# Fitting a nanobody to the strands of a small lipoprotein

The target was an 81-residue lipoprotein sequence, possibly one domain of a larger protein. Its binding site spread across several beta strands and their neighboring loops, mixing hydrophobic side chains with polar groups. The binder was a nanobody, with three variable loops, CDR1 to CDR3, set on a framework.

Target sequence: MKKLLVIAALLSLTACSKVSIENYEKISVGMEKAELEKVLGSADSCEEKTLHTNCVWGNESKNITVTLVSDRVTLFSKKGL

Starting nanobody: QVQLVESGGGLVQPGGSLRLSCAASGFTLSKFQSSWVRQAPGEGFEWVSSIQRDGDRTDGDSAKGRFTTSRDDAKNTLYLQMSNLQPEDTGVYYCATMNPQGTPAGKTSWGQGTQVTVSS

Backbone model:
Amino acid sequence: MKKLLVIAALLSLTACSKVSIENYEKISVGMEKAELEKVLGSADSCEEKTLHTNCVWGNESKNITVTLVSDRVTLFSKKGL
Amino acid sequence: QVQLVESGGGLVQPGGSLRLSCAASGFTLSKFQSSWVRQAPGEGFEWVSSIQRDGDRTDGDSAKGRFTTSRDDAKNTLYLQMSNLQPEDTGVYYCATMNPQGTPAGKTSWGQGTQVTVSS
């Protein structure tokens, strides 16, 4: 029981494996949102602004952030990778 | 504080040329990706072109063959050289950069825009 809970917790920590430098390097400007989501999966959050949409994969300390204009990647950055 | 200020817009005849500038202050422009985005009257926003930290450029379909993005690191300024302008290029042109230190994670900084009008 306790060892299975520890293993499950460790597996939960690997659930953010798509937030990685390898996947970050697959992102390019002009990429459509659908293609982006094939690389990173669904965004953890998206905020729609007047000029753009900002989407985030990961958490505050380890993440990939992408700015979309008309559903195309316009800017992107990484933190903690 | 981070600021981006666009300039160089104006009225030009079809087939004409303009060079837009985006002066950055409060940060080093070459440490971040930068992009040009435009909005035509009554329409949504359209990505125009981008420049990477290493200087590699990616152009949107509307810009290919006519517009060239460049960066002068000594002046901390981004440029958009536009040629063979047509009426459909009319709009407000914005420069933008991604600041990885922003809150929430990643913050995009935008200028106020510069008006380009292509009309005979």
């Amino acid at each position: 029981m306790k060892k299975l809970l520890v293993i499950a917790a460790l597996l939960s920590l690997t659930a953010c494996s798509k937030v990685s430098i390898e996947n970050y390097e697959k992102i390019s400007v002009g990429m459509e949102k659908a293609e982006l989501e094939k690389v990173l999966g669904s965004a953890d959050s998206c905020e729609e602004k007047t000029l753009h949409t900002n989407c985030v994969w990961g958490n505050e300390s380890k993440n990939i952030t992408v700015t979309l204009v008309s559903d195309r990647v316009t800017l992107f950055s990484k933190k903690g990778l | 504080q981070v600021q981006l200020v666009e300039s160089g817009g104006g009225l030009v005849q079809p087939g004409g040329s303009l060079r837009l500038s985006c002066a950055a202050s409060g940060f080093t422009l070459s440490k971040f990706q930068s992009s040009w985005v435009r909005q035509a009257p009554g329409e949504g926003f359209e990505w125009v072109s981008s420049i990477q930290r290493d200087g590699d450029r990616t152009d949107g379909d509307s810009a290919k063959g006519r517009f060239t993005t460049s960066r002068d690191d000594a002046k901390n300024t981004l440029y958009l050289q536009m040629s063979n302008l047509q009426p459909e290029d009319t709009g407000v042109y914005y420069c933008a950069t991604m600041n990885p230190q922003g809150t929430p994670a990643g913050k995009t900084s935008w200028g106020q825009g510069t008006q380009v009008t292509v009309s005979s």

All complexes here were modeled, and all binding outcomes were predicted from those models, not measured. Numbering runs sequentially along each chain, without an antibody scheme. Each design added replacements to the best nanobody so far, called the reference, which at first was the starting sequence.

## The rim of the site

The first design combined T58F and P104Y. The binder's Thr58, in CDR2, had rested against target Val29, while Pro104 in CDR3 had no stable partner. After these replacements, the binder was predicted to bind about as before, so neither was kept. Phe58 lost the Val29 contact and Tyr104 reached target Asn59, Glu60 and Asn63, so a loss may have offset a gain.

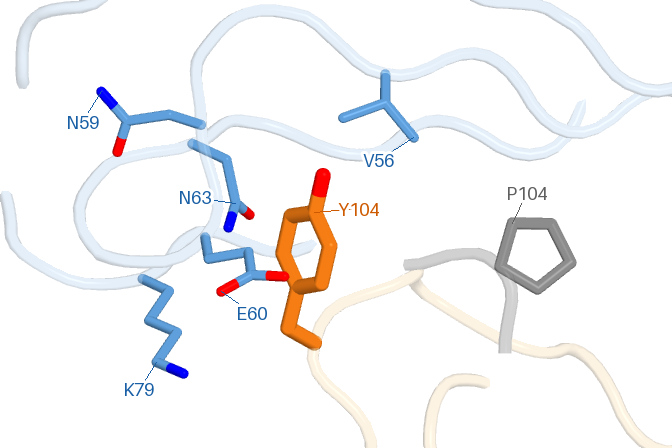
P104Y in superposition near target Asn59, Glu60 and Asn63, with the old side chain gray, the new one orange and target residues blue. The close-ups each come from a single predicted structure, whose polar contacts are dashed; the discussion ignores those that don't recur across predictions.

Next came Q52H in CDR2 and T97G in CDR3, whose original residues only grazed target Val29 and Leu75, respectively. The model put this binder on par with the reference, which stayed. His52 found no lasting contact, Gly97 still brushed Leu75, and binder Thr108 settled against target Thr67. Both replaced side chains seemed peripheral.

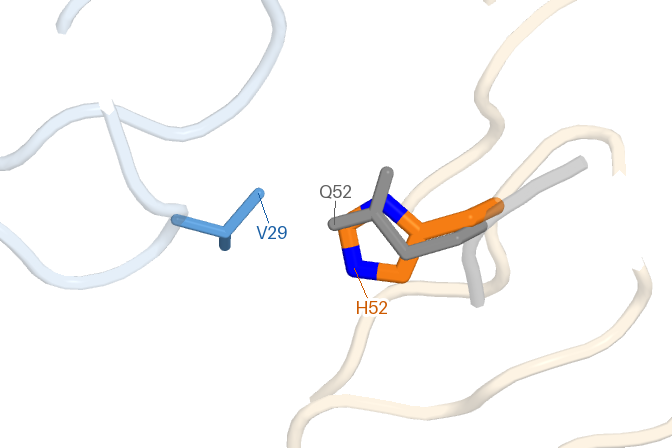
Q52H beside target Val29.

## Around the target's Thr74 and Leu75

S35H was paired with S50P. In CDR1, Ser35 had hydrogen-bonded to the backbone of target Thr74 and touched Leu75; Ser50 in CDR2 lay against Val29. This binder appeared in the prediction to bind less tightly and was dropped. It could not be placed reliably. Histidine may have crowded a serine-sized space, or proline may have distorted the binder's strand.

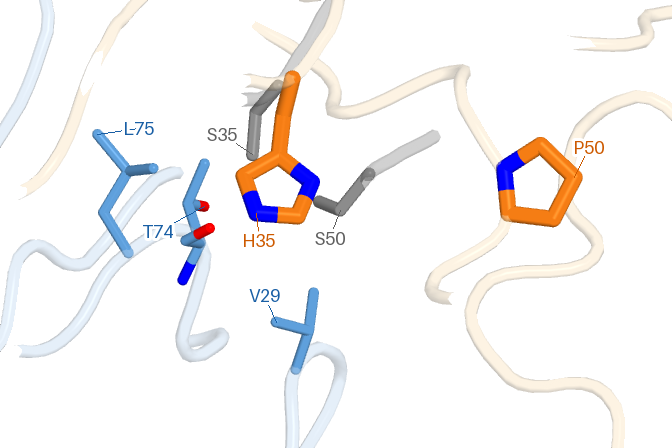
S35H and S50P in superposition near target Val29, Thr74 and Leu75.

S35E replaced the same hydrogen-bonding serine, alongside A96P at the base of CDR3, where alanine had skimmed target Leu75. The predicted affinity trailed that of the reference, and the pair was discarded. No dependable complex emerged. A confined negative charge and a constrained backbone were both plausible costs.

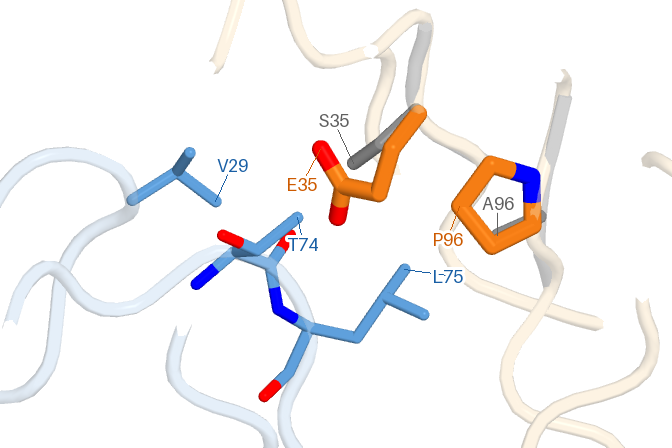
S35E and A96P in superposition near target Val29, Thr74 and Leu75.

The following design carried Q33L and T108V. Gln33 in CDR1 had contacted target Leu75 and Phe76, hydrogen-bonding to the latter's backbone. Thr108 in CDR3 had hydrogen-bonded to Thr67 and touched Leu75. Binding was expected to be much as before, and the reference stood. Leu33 nestled among Val29, Leu75 and Phe76, while Val108 met His52, Thr67 and Leu75. Extra nonpolar contact apparently just repaid the lost hydrogen bonds.

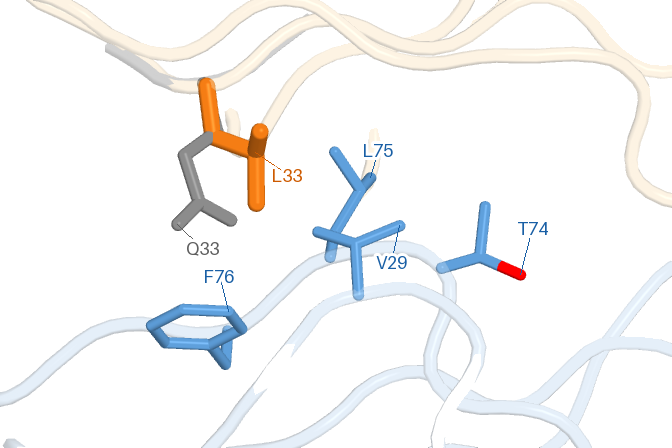
Q33L among target Val29, Thr74, Leu75 and Phe76.

S35K and T108I changed the binder's hydrogen-bond partners for target Thr74 and Thr67. The result was modeled as looser than the reference and set aside. Its position on the target was uncertain. Since valine had been tolerated at 108, the long, charged lysine was the likelier culprit, though it was not tested alone.

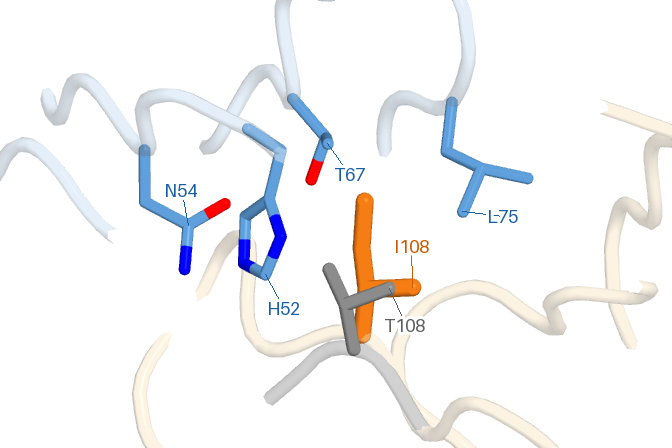
T108I in superposition near target His52, Asn54, Thr67 and Leu75.

Another design joined T58W, at the Val29 contact, with A105S in CDR3, where alanine had lightly touched target Val56, Asn63 and Thr65. It appeared to bind about as tightly in the calculation and was not adopted. The modeled arrangement was unreliable, however, leaving the tie doubtful and without a structural explanation.

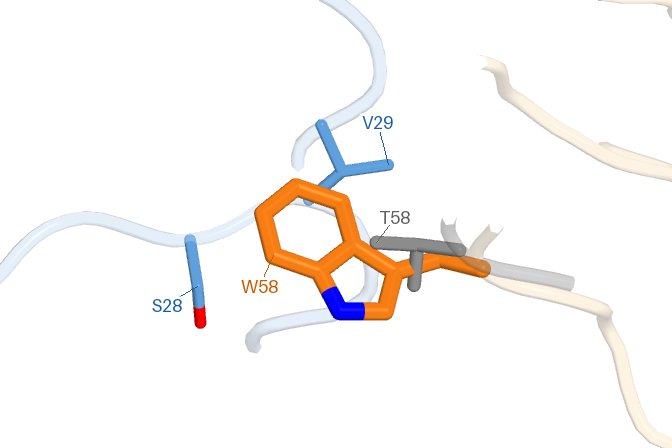
T58W near target Ser28 and Val29.

S35P and T108L again replaced the residues bonded to target Thr74 and Thr67. The computed affinity fell below that of the reference, which remained in place. No trustworthy binding geometry was found. Proline lacks both serine's hydroxyl and a backbone NH, so it may have disrupted the local fit, although leucine could also have contributed.

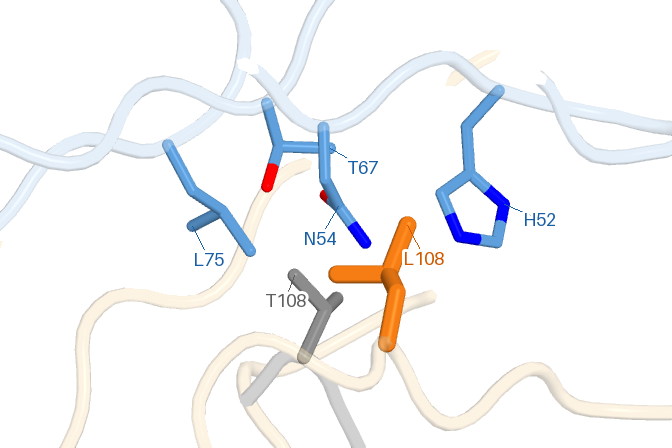
T108L near target His52, Asn54, Thr67 and Leu75.

A96S and A105M replaced the CDR3 alanines that skimmed target Leu75 and the patch of Val56, Asn63 and Thr65. Predicted binding stayed about level, and neither was retained. Ser96 still brushed Leu75, and Met105 stretched across Val56, Asn59, Glu60 and Asn63. Binder Ser35 lost its bond to Thr74, perhaps canceling any benefit.

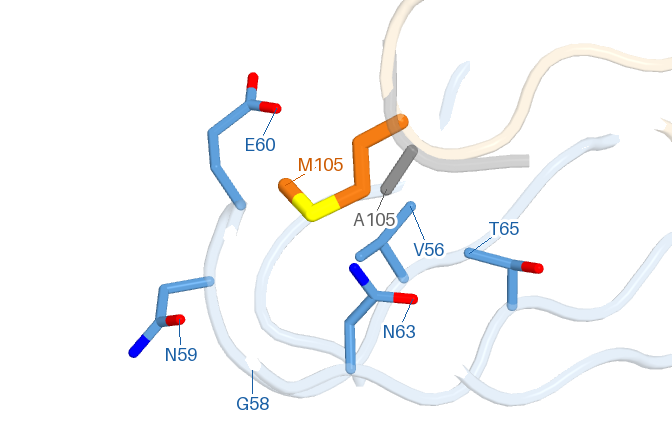
A105M near target Val56, Asn59, Glu60, Asn63 and Thr65.

## The target's Phe76 patch and His52 corner

Q33L returned with T108D, replacing the glutamine that contacted target Leu75 and Phe76 and the threonine that contacted Thr67 and Leu75. This binder was predicted to be far tighter and became the reference. Leu33 again met Val29, Leu75 and Phe76, while Asp108 hydrogen-bonded to His52, Asn54 and Thr67.

The earlier Q33L design differed only in having valine at 108, so aspartate made the difference in this background. Its carboxylate probably suited the cluster of hydrogen-bond donors, which valine could only lean against.

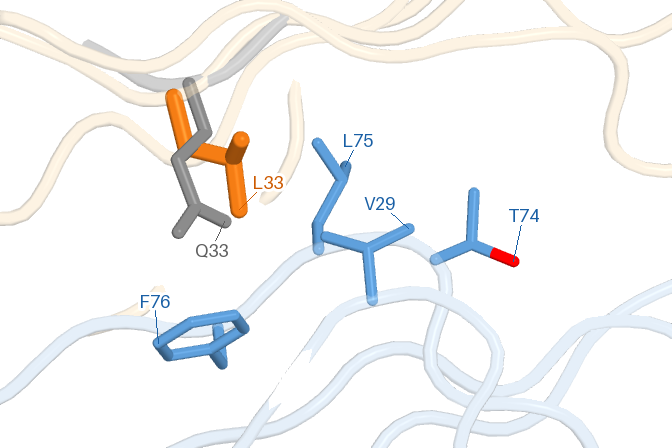
Q33L beside target Val29, Thr74, Leu75 and Phe76.

L33Q then restored glutamine at the contact with target Val29, Leu75 and Phe76, while A105L replaced an alanine grazing Asn63 and Thr65. The binder appeared far less tight in the model, and both were rejected. It had no well-defined placement. Losing the hydrophobic fit at 33 was one possible cause, and crowding by a branched side chain at 105 another.

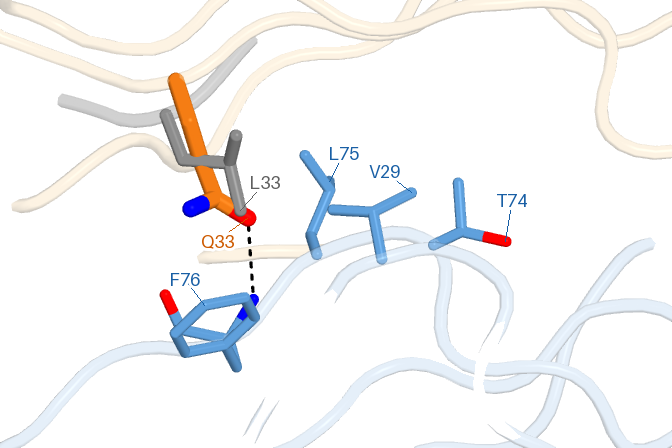
L33Q near target Val29, Thr74, Leu75 and Phe76.

S35W accompanied M98L. Ser35 still bonded to target Thr74, and Met98 in CDR3 spanned Thr65, Val66, Thr67, Leu75, Phe76 and Ser77. The predicted affinity lagged far behind the reference, which was kept. The complex could not be modeled with confidence. Tryptophan was probably too bulky, and leucine may have lacked methionine's flexible reach.

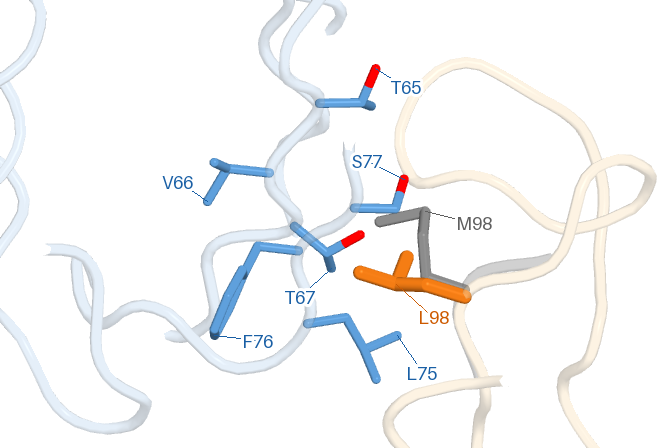
M98L in superposition near target Thr65, Val66, Thr67, Leu75, Phe76 and Ser77.

## CDR3 and its neighbors along the strands

G102S and P104G changed two CDR3 residues that had no persistent target contacts. After these replacements, the binder was expected to bind far more tightly, and it became the reference. The backbone of Ser102 hydrogen-bonded to target Lys79, and that of Gly104 to Asn63 and the backbone of Glu60. Binder Ala105 settled onto Val56, although Asp108 lost its bond to Thr67.

Glycine's flexibility may have let the loop approach in a way that proline and the earlier tyrosine had not, but the two replacements were never separated.

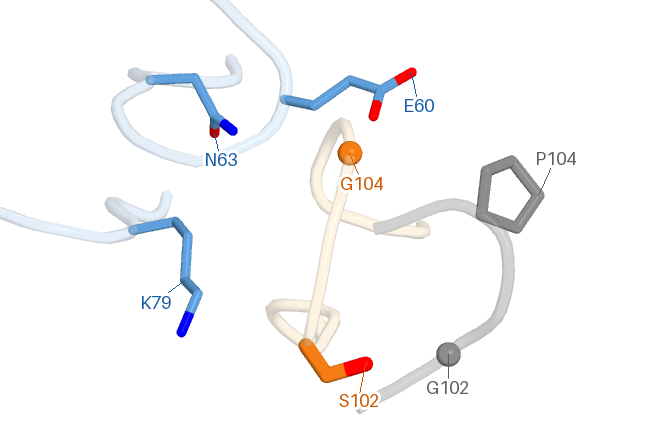
P104G and G102S in superposition near target Glu60, Asn63 and Lys79.

L33A and D108T replaced the leucine touching target Val29, Leu75 and Phe76 and the aspartate bonded to His52 and Asn54. The binder was computed to be far looser and was not carried forward. Ala33 merely grazed Leu75, and Thr108 bonded to Asn54 and Thr67 but not His52. Binder Met98 lost Val66, while Ser35, Ser50 and Trp110 gained contacts with target Leu75, Thr74 and Leu51, respectively. Those gains apparently could not replace the leucine's bulk, the aspartate's charge, or both.

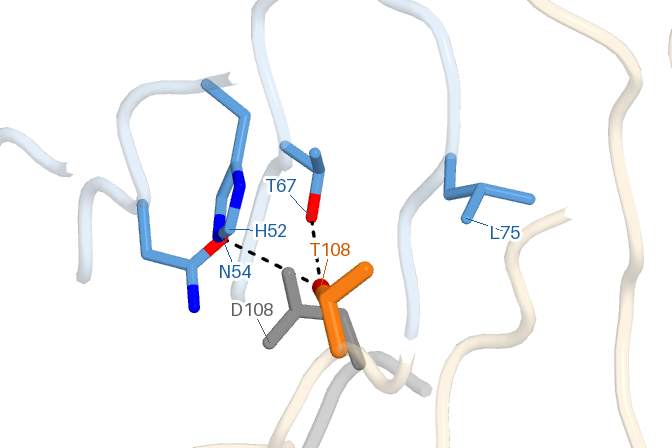
D108T near target His52, Asn54, Thr67 and Leu75.

S34M in CDR1 came with N99H in CDR3. Ser34 had just brushed target Leu75, and Asn99 had no regular partner. The model had this binder holding more tightly, making it the reference. Met34 made no lasting target contact, His99 only skimmed Ser77, and binder Met98 lost Val66. These contacts did not explain the gain, which might have come from loop shape.

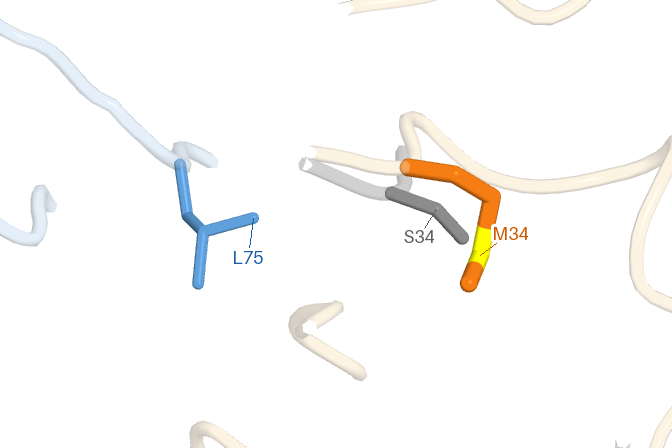
S34M near target Leu75.

T97N and G106N replaced a CDR3 threonine grazing target Leu75 and a glycine whose backbone hydrogen-bonded to Thr65. The expected affinity fell far short of the reference, and neither was kept. No reliable arrangement was found. A side chain at 106 may have obstructed the backbone's close approach, though Asn97 could share the blame.

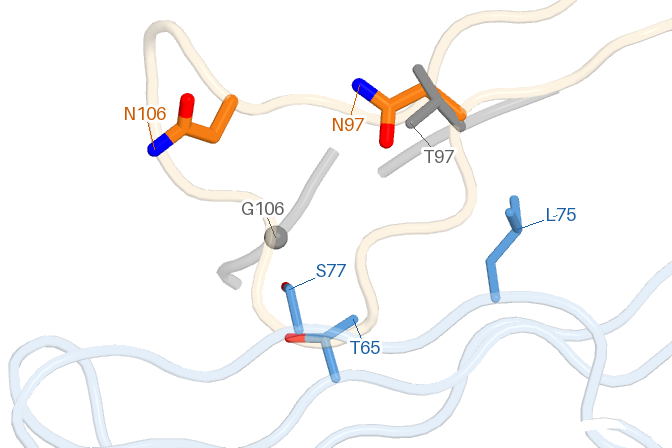
G106N and T97N in superposition near target Thr65, Leu75 and Ser77.

S35H was then combined with S50Y, replacing the serines at target Thr74 and Val29. The binder was predicted to bind far more loosely, so the reference held. Its placement was again uncertain. Rings in place of two small side chains plausibly kept the surfaces from meeting.

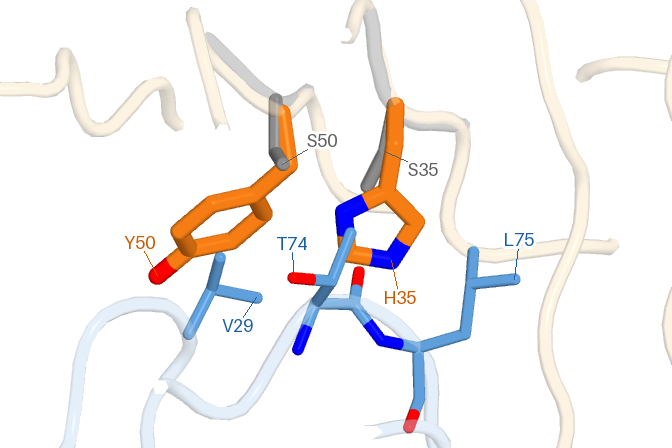
S50Y and S35H in superposition near target Val29, Thr74 and Leu75.

## The interface as a whole

The best design carried Q33L, S34M, N99H, G102S, P104G and T108D. It had a confidently modeled interface and was predicted to bind far more tightly than the starting nanobody.

Final nanobody: QVQLVESGGGLVQPGGSLRLSCAASGFTLSKFLMSWVRQAPGEGFEWVSSIQRDGDRTDGDSAKGRFTTSRDDAKNTLYLQMSNLQPEDTGVYYCATMHPQSTGAGKDSWGQGTQVTVSS

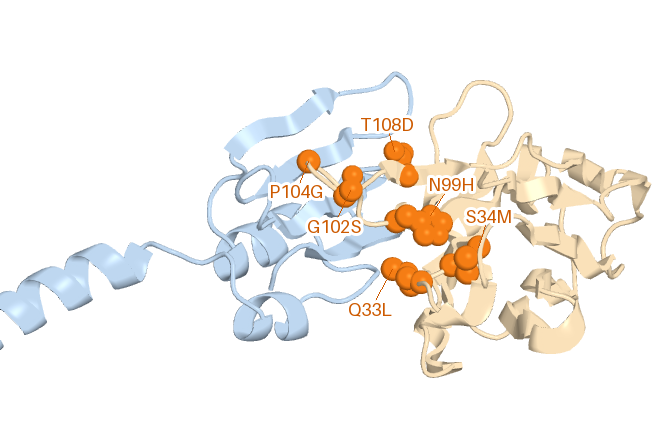
The final complex, with the target pale blue, the binder pale orange and side chains that differ from the start as orange spheres.

The predictions favored hydrophobic cover for the target's Leu75 and Phe76, supplied by binder Leu33 and Met98, together with aspartate at 108 facing target His52 and Asn54. They also favored a CDR3 backbone able to hydrogen-bond directly to target Lys79, Glu60, Asn63 and Thr65, as it did with Ser102, Gly104 and Gly106. Met34 and His99 helped as a pair, for unclear reasons. The framework completed the interface, with binder Phe45 against target Leu51 and Val69, Trp47 against Val29, Gly30 and Thr74, and Trp110 against His52.

The clearest thing to avoid was replacing binder Ser35 beside target Thr74. Every design that did so was predicted to be weaker, although each carried a second replacement. Small residues also looked safest at 50 and 106, while larger side chains at 58, 104 and 105 brought no predicted gain in the pairs tried.